# Substitutions in a minibinder against a bacterial lysophospholipase

The target was a bacterial lysophospholipase, possibly a single domain of the full protein.

Target sequence: MMHGDEFRYRSKDDLNLYARVWRPEGDVRGVVALVHGLGEYGGRYVDIGHSFVDRGYAFVAGDLRGHGMSEGRRAFAARLDDFMDDLDQYCDEVRTRFPGKPLFLYGFSMGSTLGVAYLVRRHPRLAGVILCSGGFVMPPASAAAMSKVKALRHLVPTMAVSNGMGAMRDKVCHDVTVLDAYDADPLVYKKITVGLAAVIGEANAEALVRAGEIQVPLLVMHGEDDVIALPEGSQRLAAGASGDVTLKLWPGLYHFIHHEPDGAKERVLAFAADWLDAHVTG

The binder was a helical miniprotein of 63 residues.

Starting sequence: MTREEVKRIFKELLEELDKAKDGELSKEQLKEILKGAKRHPEEYGNNDLYEKAKKRIIKLIKK

The predicted pose of the binder on its target:
């Protein structure tokens, strides 16, 4: 296993944020920077990072505020712009470490939502963005829960509630060992604050309305059997976005497409790497 | 918050408390909501919806 370096950087509101870096042998073709999903962290992306490193890309896996080894109340953000400011600093740190290299974002789930928000609010200079399993359209039970979030966000923004994954565990990923490792990982947080839920809901709604503002190359991927975040959301996002957009739906796959067994994760990651190769212009 | 925002917040809270099935909100969560609702009594004042929400939460805690 290639052991990466690590670095820390400071958010605008003075949180210490953590990131890991994996470098390929030899020349760096470009950089893929992770924006991970709710409750998880960059350390769960080692194998995914190796797929890109094997193709000559550096892989940077930052931990979002309130996640993993980054500071902040667990699974909490007061405002969507807190994440936007964090992503500005994160990308600046990546560019400092890899000057002149094309920079891509790789977003998963909540990270896809934050990636789109970043694109439309800040217009960053990126070579492209990969969006996996974005929560742009949520199942009806999750949509109904948003009514409770709206009622509570002004009274108890830091109150933690279930994130709903436990009830749908068997529909998250076909590989039980992945699910067991997720459950056993002490850095994985199984709840969400009311505040973060409200921020994510705001960003999901904004993404579908503002998709046409996306100007960077975009790869949108989704499992067709995803019941955590409906594939319809990725279809609508891709249809609304303009320019260079690739939509890839994966028959039979659940939410964790890059962890699916029986060769599926390898096909997903090879498709993503082939897309990077076509867009790296270097 | 404005007076109208306060009314809307507590109206929405009451609606969600009325929809909640038994056990959907834990006693600890209900206590947090009650504490949050009481945090700024000067903003909520003699608000009928606030008082109704408070009573409803206390009843749910005792269930």
């Amino acid at each position: 296993m290639m052991h990466g370096d690590e670095f820390r950087y400071r958010s605008k509101d003075d949180l210490n944020l953590y990131a890991r870096v994996w470098r390929p042998e030899g020349d760096v073709r470009g950089v893929v920077a992770l924006v991970h999903g709710l409750g998880e962290y960059g350390g769960r992306y080692v194998d995914i990072g190796h797929s890109f490193v094997d193709r000559g890309y550096a892989f940077v896996a930052g931990d979002l505020r309130g996640h993993g080894m980054s500071e902040g109340r667990r699974a909490f953000a007061a405002r969507l712009d807190d994440f936007m400011d964090d992503l500005d600093q994160y990308c600046d740190e990546v560019r400092t470490r890899f000057p002149g290299k094309p920079l891509f974002l790789y977003g998963f789930s909540m990270g896809s939502t934050l990636g789109v928000a970043y694109l439309v609010r800040r217009h960053p200079r990126l070579a492209g963005v990969i969006l996996c399993s974005g929560g742009f359209v949520m199942p009806p039970a999750s949509a109904a829960a948003m009514s409770k979030v709206k009622a509570l966000r002004h009274l108890v923004p830091t109150m933690a509630v279930s994130n709903g994954m436990g009830a749908m565990r068997d529909k998250v990923c076909h590989d039980v060992t992945v699910l067991d490792a997720y459950d056993a990982d002490p850095l994985v947080y199984k709840k969400i604050t009311v505040g973060l839920a409200a921020v994510i809901g705001e960003a999901n709604a904004e993404a579908l309305v503002r998709a046409g503002e996306i100007q960077v190359p975009l790869l949108v991927m989704h499992g067709e059997d995803d019941v955590i975040a409906l594939p319809e959301g990725s279809q609508r996002l891709a249809a609304g976005a303009s320019g260079d957009v690739t939509l890839k739906l994966w028959p039979g796959l659940y939410h964790f497409i890059h962890h699916e067994p029986d060769g599926a994760k390898e096909r997903v990651l090879a498709f993503a790497a082939d897309w990077l190769d076509a867009h790296v212009t270097g | 918050m404005t007076r109208e925002e306060v009314k809307r917040i507590f109206k929405e809270l009451l609606e969600e408390l009325d929809k909640a099935k038994d056990g959907e909100l834990s006693k600890e969560q209900l206590k947090e909501i009650l504490k949050g609702a009481k945090r700024h009594p000067e903003e909520y004042g003699n608000n009928d919806l606030y008082e109704k929400a408070k009573k409803r939460i206390i009843k749910l805690i005792k269930k």

The site on the target comprised the helical residues Ser147, Lys148, Ala151, Leu152, His154 and Leu155 and the loop residues Val156 and Met159. All structures and changes in binding were computed, and none was checked by experiment. The starting design could not be placed reliably on the target. Each candidate was made from the incumbent, the best design up to that point, and compared with it.

1. Changing binder isoleucine 9 to glutamate, in helix 1, was predicted to be harmful. Neither version had a dependable position on the target, so no contact could explain the result. The substitution had exchanged a branched hydrocarbon for a negative charge, and it was not kept.

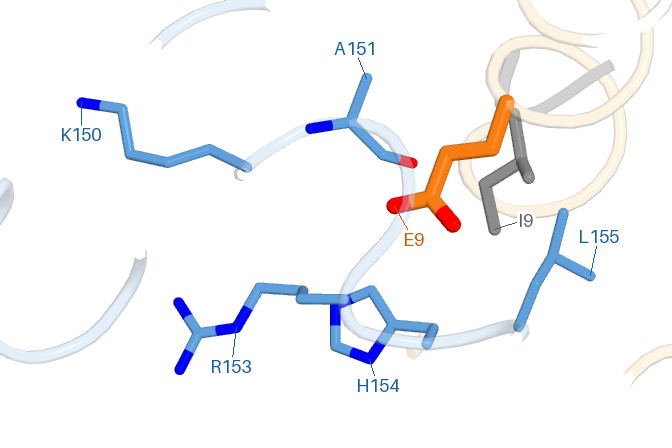
Isoleucine 9 to glutamate, with the old side chain in gray, the new one in orange and target Lys150, Ala151, Arg153, His154 and Leu155 in blue. In every panel, a dashed line is a polar contact in that particular model; a bond that most other predictions lack is treated as absent in the text.

2. This candidate combined isoleucine 9 to threonine in helix 1 with histidine 40 to phenylalanine in helix 2, and it ranked better. The binder now took up a defined position, with both Thr9 and Phe40 against target Leu155. Threonine's methyl group and phenylalanine's ring are both reasonable partners for a leucine, but they arrived together, so neither could be credited alone. The pair was carried forward.

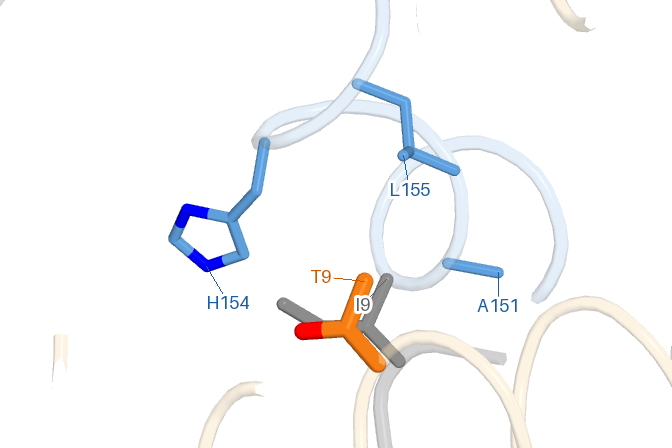
Isoleucine 9 to threonine, shown with target Ala151, His154 and Leu155.

3. With glutamate 12 to aspartate, in helix 1, the modelled interaction got stronger. The residue rested against target Ala151 before and after, keeping its charge while losing a methylene group. A shorter side chain may have fitted more neatly there, although the unchanged contact did not establish a cause. Asp12 became part of the incumbent.

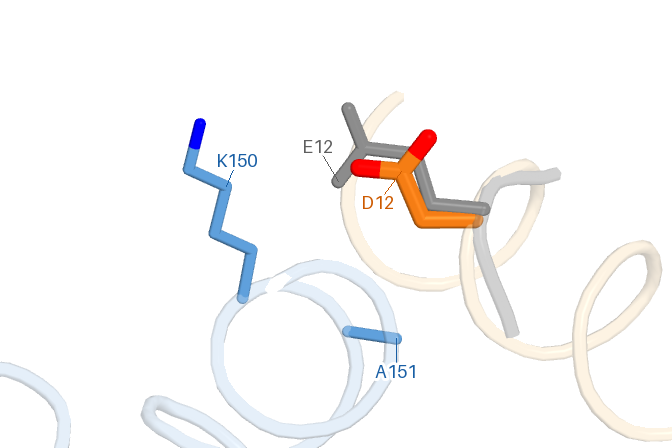
Glutamate 12 to aspartate, beside target Lys150 and Ala151.

4. The helix 2 substitution glutamine 29 to methionine was predicted to be helpful. Both side chains lay against target Met159. Methionine has a similar reach to glutamine but carries a thioether instead of a polar amide, which probably made it a better match for that nonpolar neighbor. Met29 was retained.

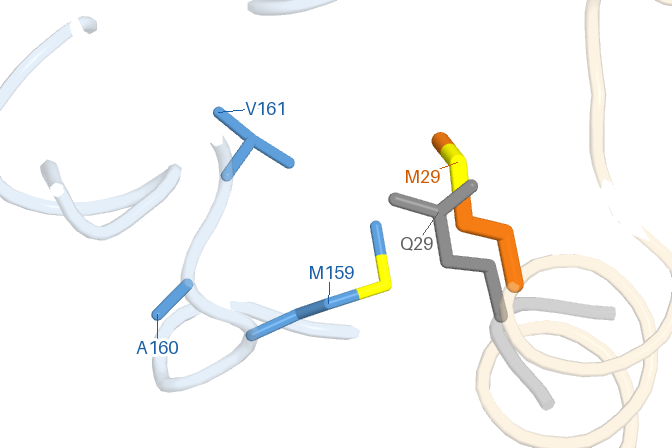
Glutamine 29 to methionine, with target Met159, Ala160 and Val161.

5. Changing phenylalanine 40 to asparagine, in helix 2, gave a candidate that ranked far worse. In the incumbent, the ring lay against target His154 and Leu155, whereas the small, polar asparagine made no lasting contact. Binder Tyr44 gained a contact with Leu155, evidently without making up the loss. This suggested that the large nonpolar ring mattered in its own right, and Phe40 stayed.

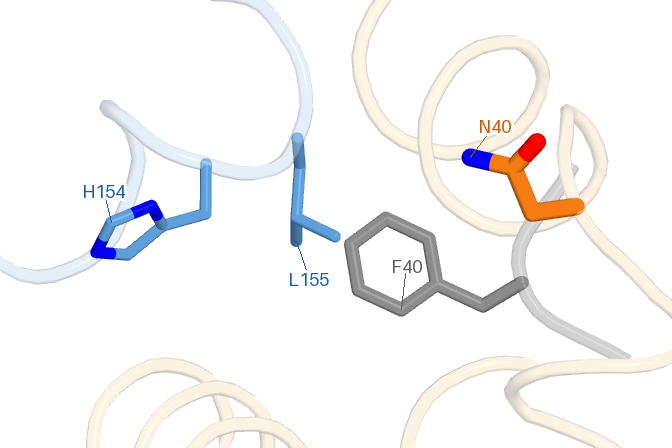
Phenylalanine 40 to asparagine, near target His154 and Leu155.

6. After threonine 9 to asparagine, in helix 1, the modelled interaction got much weaker. Thr9 had sat against target Leu155, and with Asn9 the binder's placement became uncertain altogether. Asparagine, like the glutamate tried earlier, lacks a methyl group and presents a strongly polar end, which plausibly made both poor neighbors for leucine. The incumbent kept Thr9.

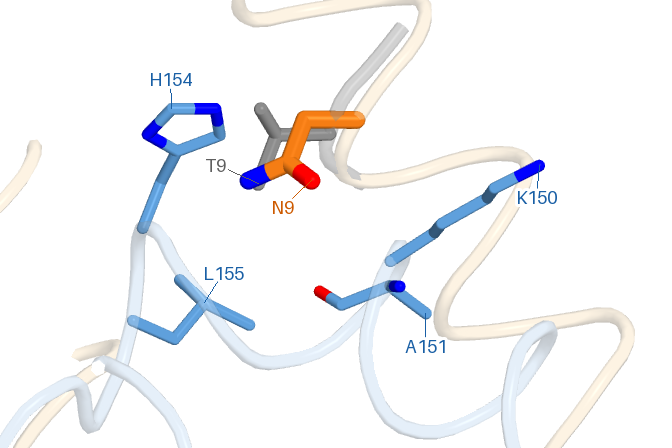
Threonine 9 to asparagine, with target Lys150, Ala151, His154 and Leu155.

7. At the binder's C-terminus, lysine 63 to glutamine was predicted to be harmless, ranking about level with the incumbent. Neither residue engaged the target consistently, so removing this positive charge appeared to matter little. The substitution was not carried forward.

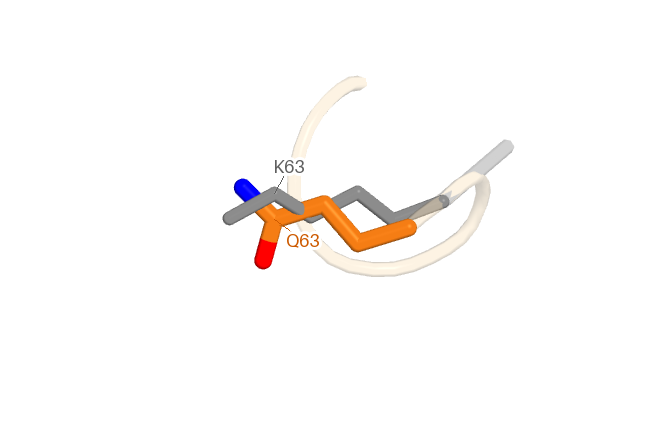
Lysine 63 to glutamine, with no target residue near enough to draw.

8. Lysine 52 to glutamine, in helix 3, left the ranking essentially unchanged. This position also had no persistent partner on the target in either form, consistent with its tolerance of a neutral amide. The incumbent remained as it was.

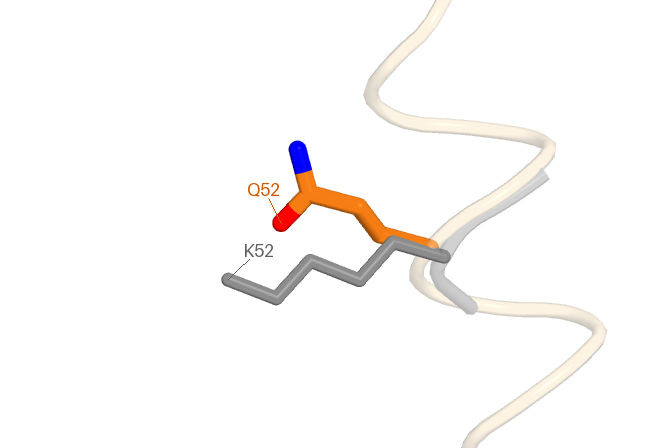
Lysine 52 to glutamine, with the target too distant to appear.

9. The helix 1 substitution lysine 19 to methionine was predicted to be very harmful. Lys19 had only grazed target Ser147, and Met19 held no regular contact, while binder Glu16 gained a salt bridge to target Lys148. These changes did not account for so large a setback, and they showed that a new salt bridge need not mean a better design. Lys19 was kept.

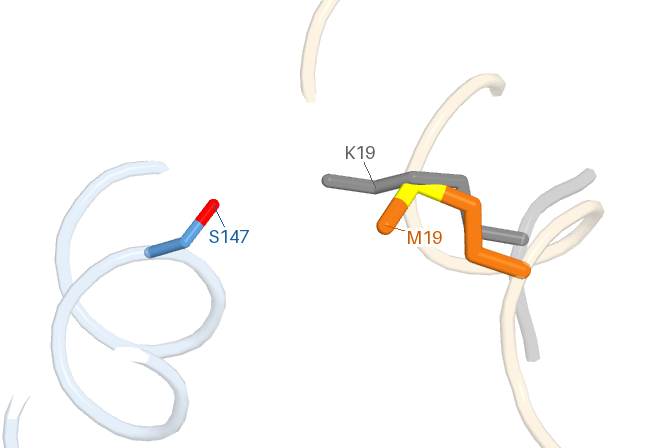
Lysine 19 to methionine, shown with target Ser147.

10. Glutamate 32 to serine and arginine 39 to valine were made together in helix 2, and the candidate ranked far worse. Ser32 still met target Met159, as Glu32 had. Arg39, however, had hydrogen-bonded to the backbone of target His154 and Leu155, and valine, whose short side chain has no donor, no longer engaged the target. Binder Phe40 also lost its contact with His154. Losing the arginine was a plausible cause, but its effect was not separated from that of Ser32. Both substitutions were dropped.

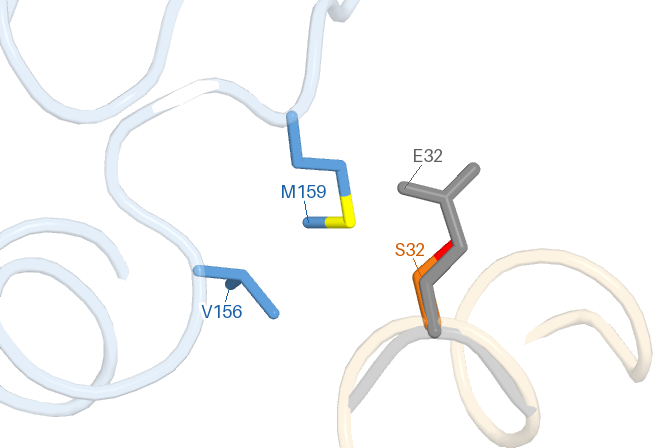
Glutamate 32 to serine, beside target Val156 and Met159.

11. Glutamate 32 to isoleucine, made alone, left the modelled interaction much weaker. Isoleucine kept the contact with target Met159 and added one with Val156, so the extra nonpolar contact was no guide to the outcome. Glutamate may have been useful because it could lay its methylene groups against methionine while leaving its charge in water. It also favors a helix more than the beta-branched isoleucine does. Glu32 stayed.

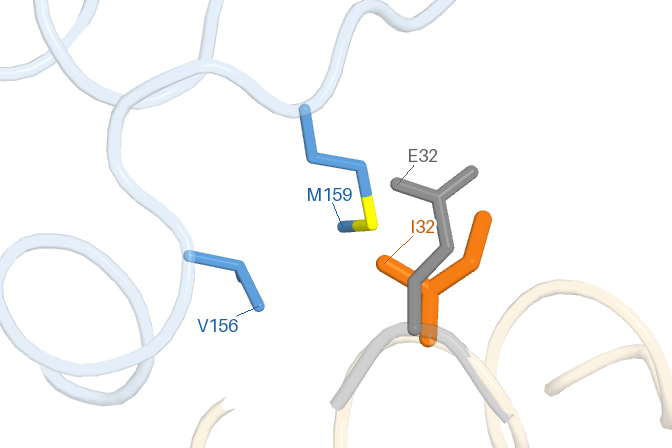
Glutamate 32 to isoleucine, with target Val156 and Met159.

12. Pairing phenylalanine 10 to tyrosine in helix 1 with glutamate 32 to tyrosine in helix 2 was predicted to be strongly harmful. Phe10 had leaned on target Leu155 and Glu32 on target Met159, but the candidate had no reliable binding arrangement. A hydroxyl beside the leucine or a bulky ring at position 32 could have been responsible, and the pair could not distinguish them. Neither was adopted.

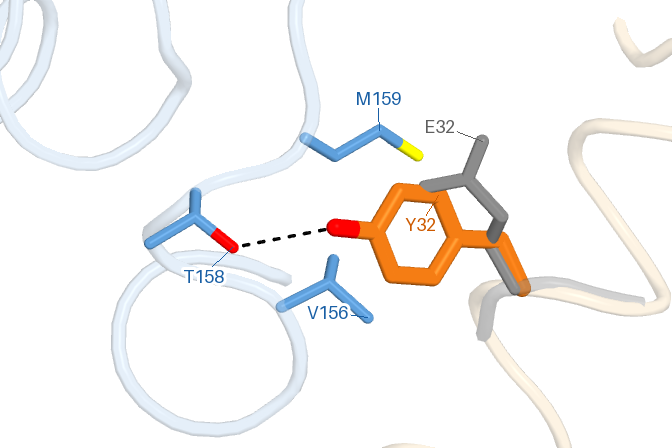
Glutamate 32 to tyrosine, near target Val156, Thr158 and Met159.

13. In the loop between helices 1 and 2, glutamate 24 to lysine ranked far worse. Glu24 had lain against target Lys148 and formed a salt bridge with it, whereas Lys24 only brushed that residue. The likely explanation was that an attractive pair of charges had become a repulsive one. The incumbent retained Glu24.

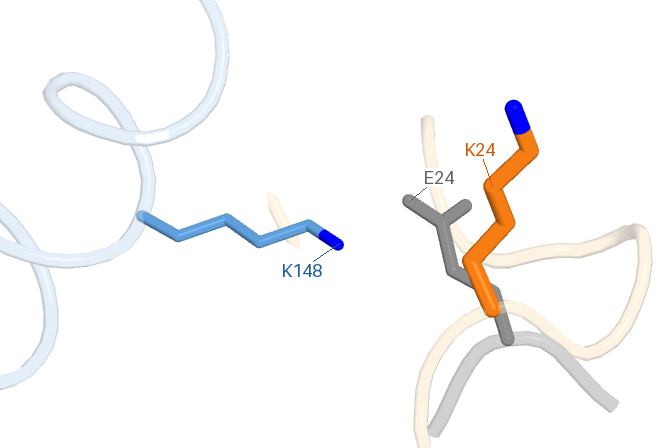
Glutamate 24 to lysine, shown with target Lys148.

14. The modelled interaction got weaker with lysine 11 to aspartate, in helix 1. Neither side chain had a stable contact with the target, yet binder Phe40 lost touch with target His154. The effect was presumably indirect: aspartate is a poor helix former, and reversing the charge next to Asp12 might have unsettled the binder's own structure. The substitution was discarded.

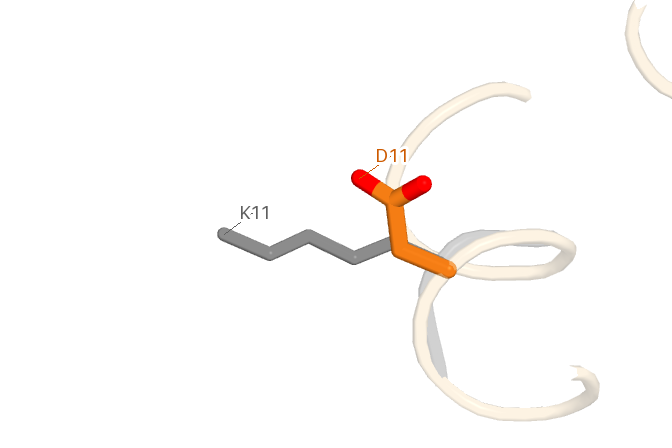
Lysine 11 to aspartate, with no target residue within drawing range.

15. Leucine 25 to phenylalanine, in the loop after helix 1, was predicted to be helpful. Leu25 had made no sustained contact, while the larger Phe25 reached target Lys148. Lysine has a long hydrocarbon stem below its charged tip, and an aromatic ring can rest against it, which probably complemented the salt bridge from neighboring Glu24. This candidate became the incumbent.

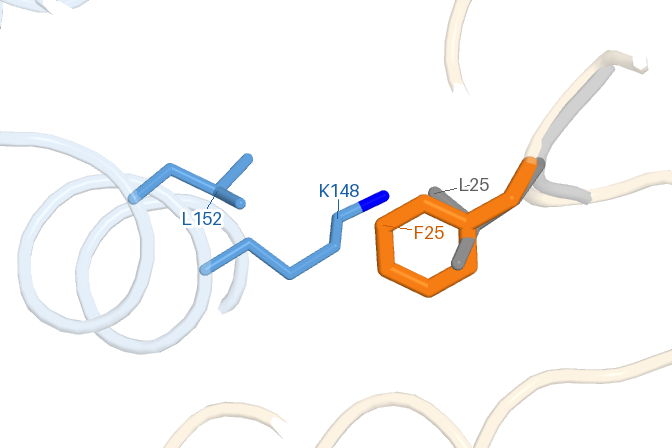
Leucine 25 to phenylalanine, beside target Lys148 and Leu152.

16. Changing lysine 7 to glutamate, in helix 1, made no appreciable difference to the ranking. Neither residue held a contact with the target. Charge reversal was tolerated here, unlike the change at position 11, so positions outside the interface were not all equivalent. With no gain, Lys7 stayed.

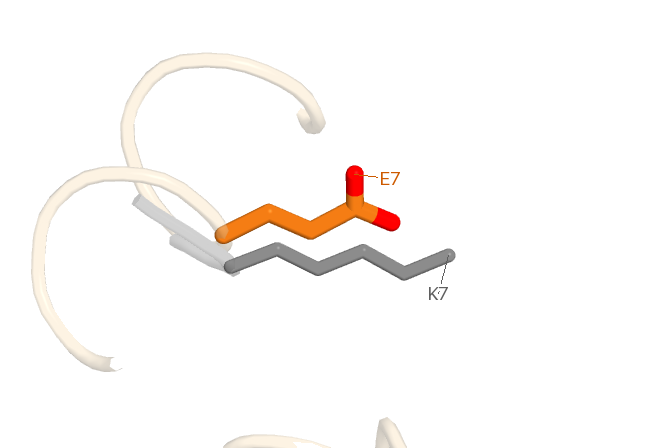
Lysine 7 to glutamate, with no target residue close enough to show.

17. Glutamate 24 to lysine was tried again, now alongside Phe25, and it ranked worse. Once more the salt bridge to target Lys148 gave way to a glancing contact between like-charged residues. The penalty was clear but smaller than before, perhaps because Phe25 offered another hold on Lys148. Glu24 was kept.

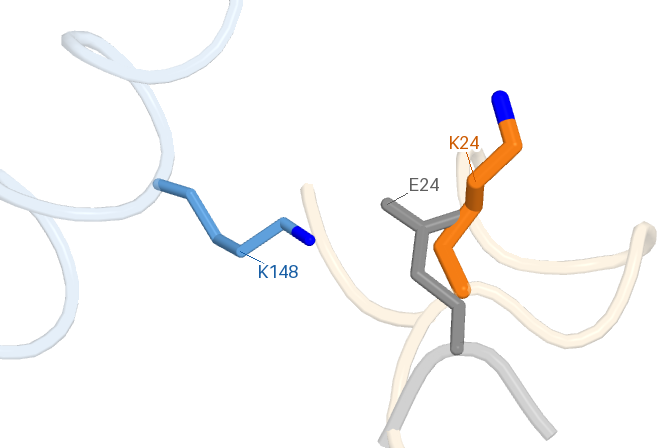
Glutamate 24 to lysine, next to target Lys148.

The best design overall was candidate 15, which ranked far better than the start and had a confidently predicted interface. It carried isoleucine 9 to threonine, glutamate 12 to aspartate, leucine 25 to phenylalanine, glutamine 29 to methionine and histidine 40 to phenylalanine.

Final sequence: MTREEVKRTFKDLLEELDKAKDGEFSKEMLKEILKGAKRFPEEYGNNDLYEKAKKRIIKLIKK

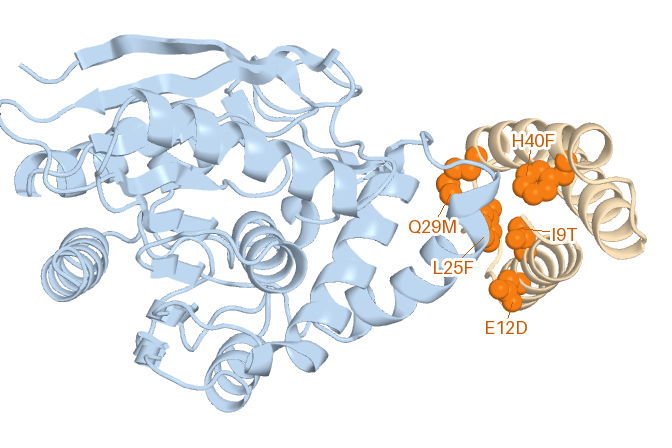
The whole final complex, with the target in pale blue, the binder in pale orange and the side chains that differ from the start as orange spheres.

The predictions favored a largely nonpolar cluster around target Leu155, formed by binder Thr9, Phe10, Leu13 and Phe40, with Arg39 hydrogen-bonding to that leucine's backbone. Phe40 and Met1 also lay against target His154, and Ile33 met target Leu152. At target Lys148, they favored an acid at position 24 for the charge and an aromatic ring at 25 for packing. Binder Glu16 rested against target Lys148 and Ser147 and hydrogen-bonded to the serine. Positions 1, 13, 16 and 33 were never varied, so their roles came from the modelled structure alone.

Elsewhere, the predictions preferred the shorter acid at position 12, beside target Ala151, and glutamate at 32, beside target Met159. Methionine was favored at 29, although its earlier contact with Met159 was not among those of the final interface. The changes to avoid were a positive charge at 24, asparagine at 9 or 40, glutamate at 9 and isoleucine at 32, along with the paired substitutions that removed Glu32 together with Arg39 or Phe10. The predictions also favored keeping Lys11 and Lys19, even though these had little or no direct contact with the target.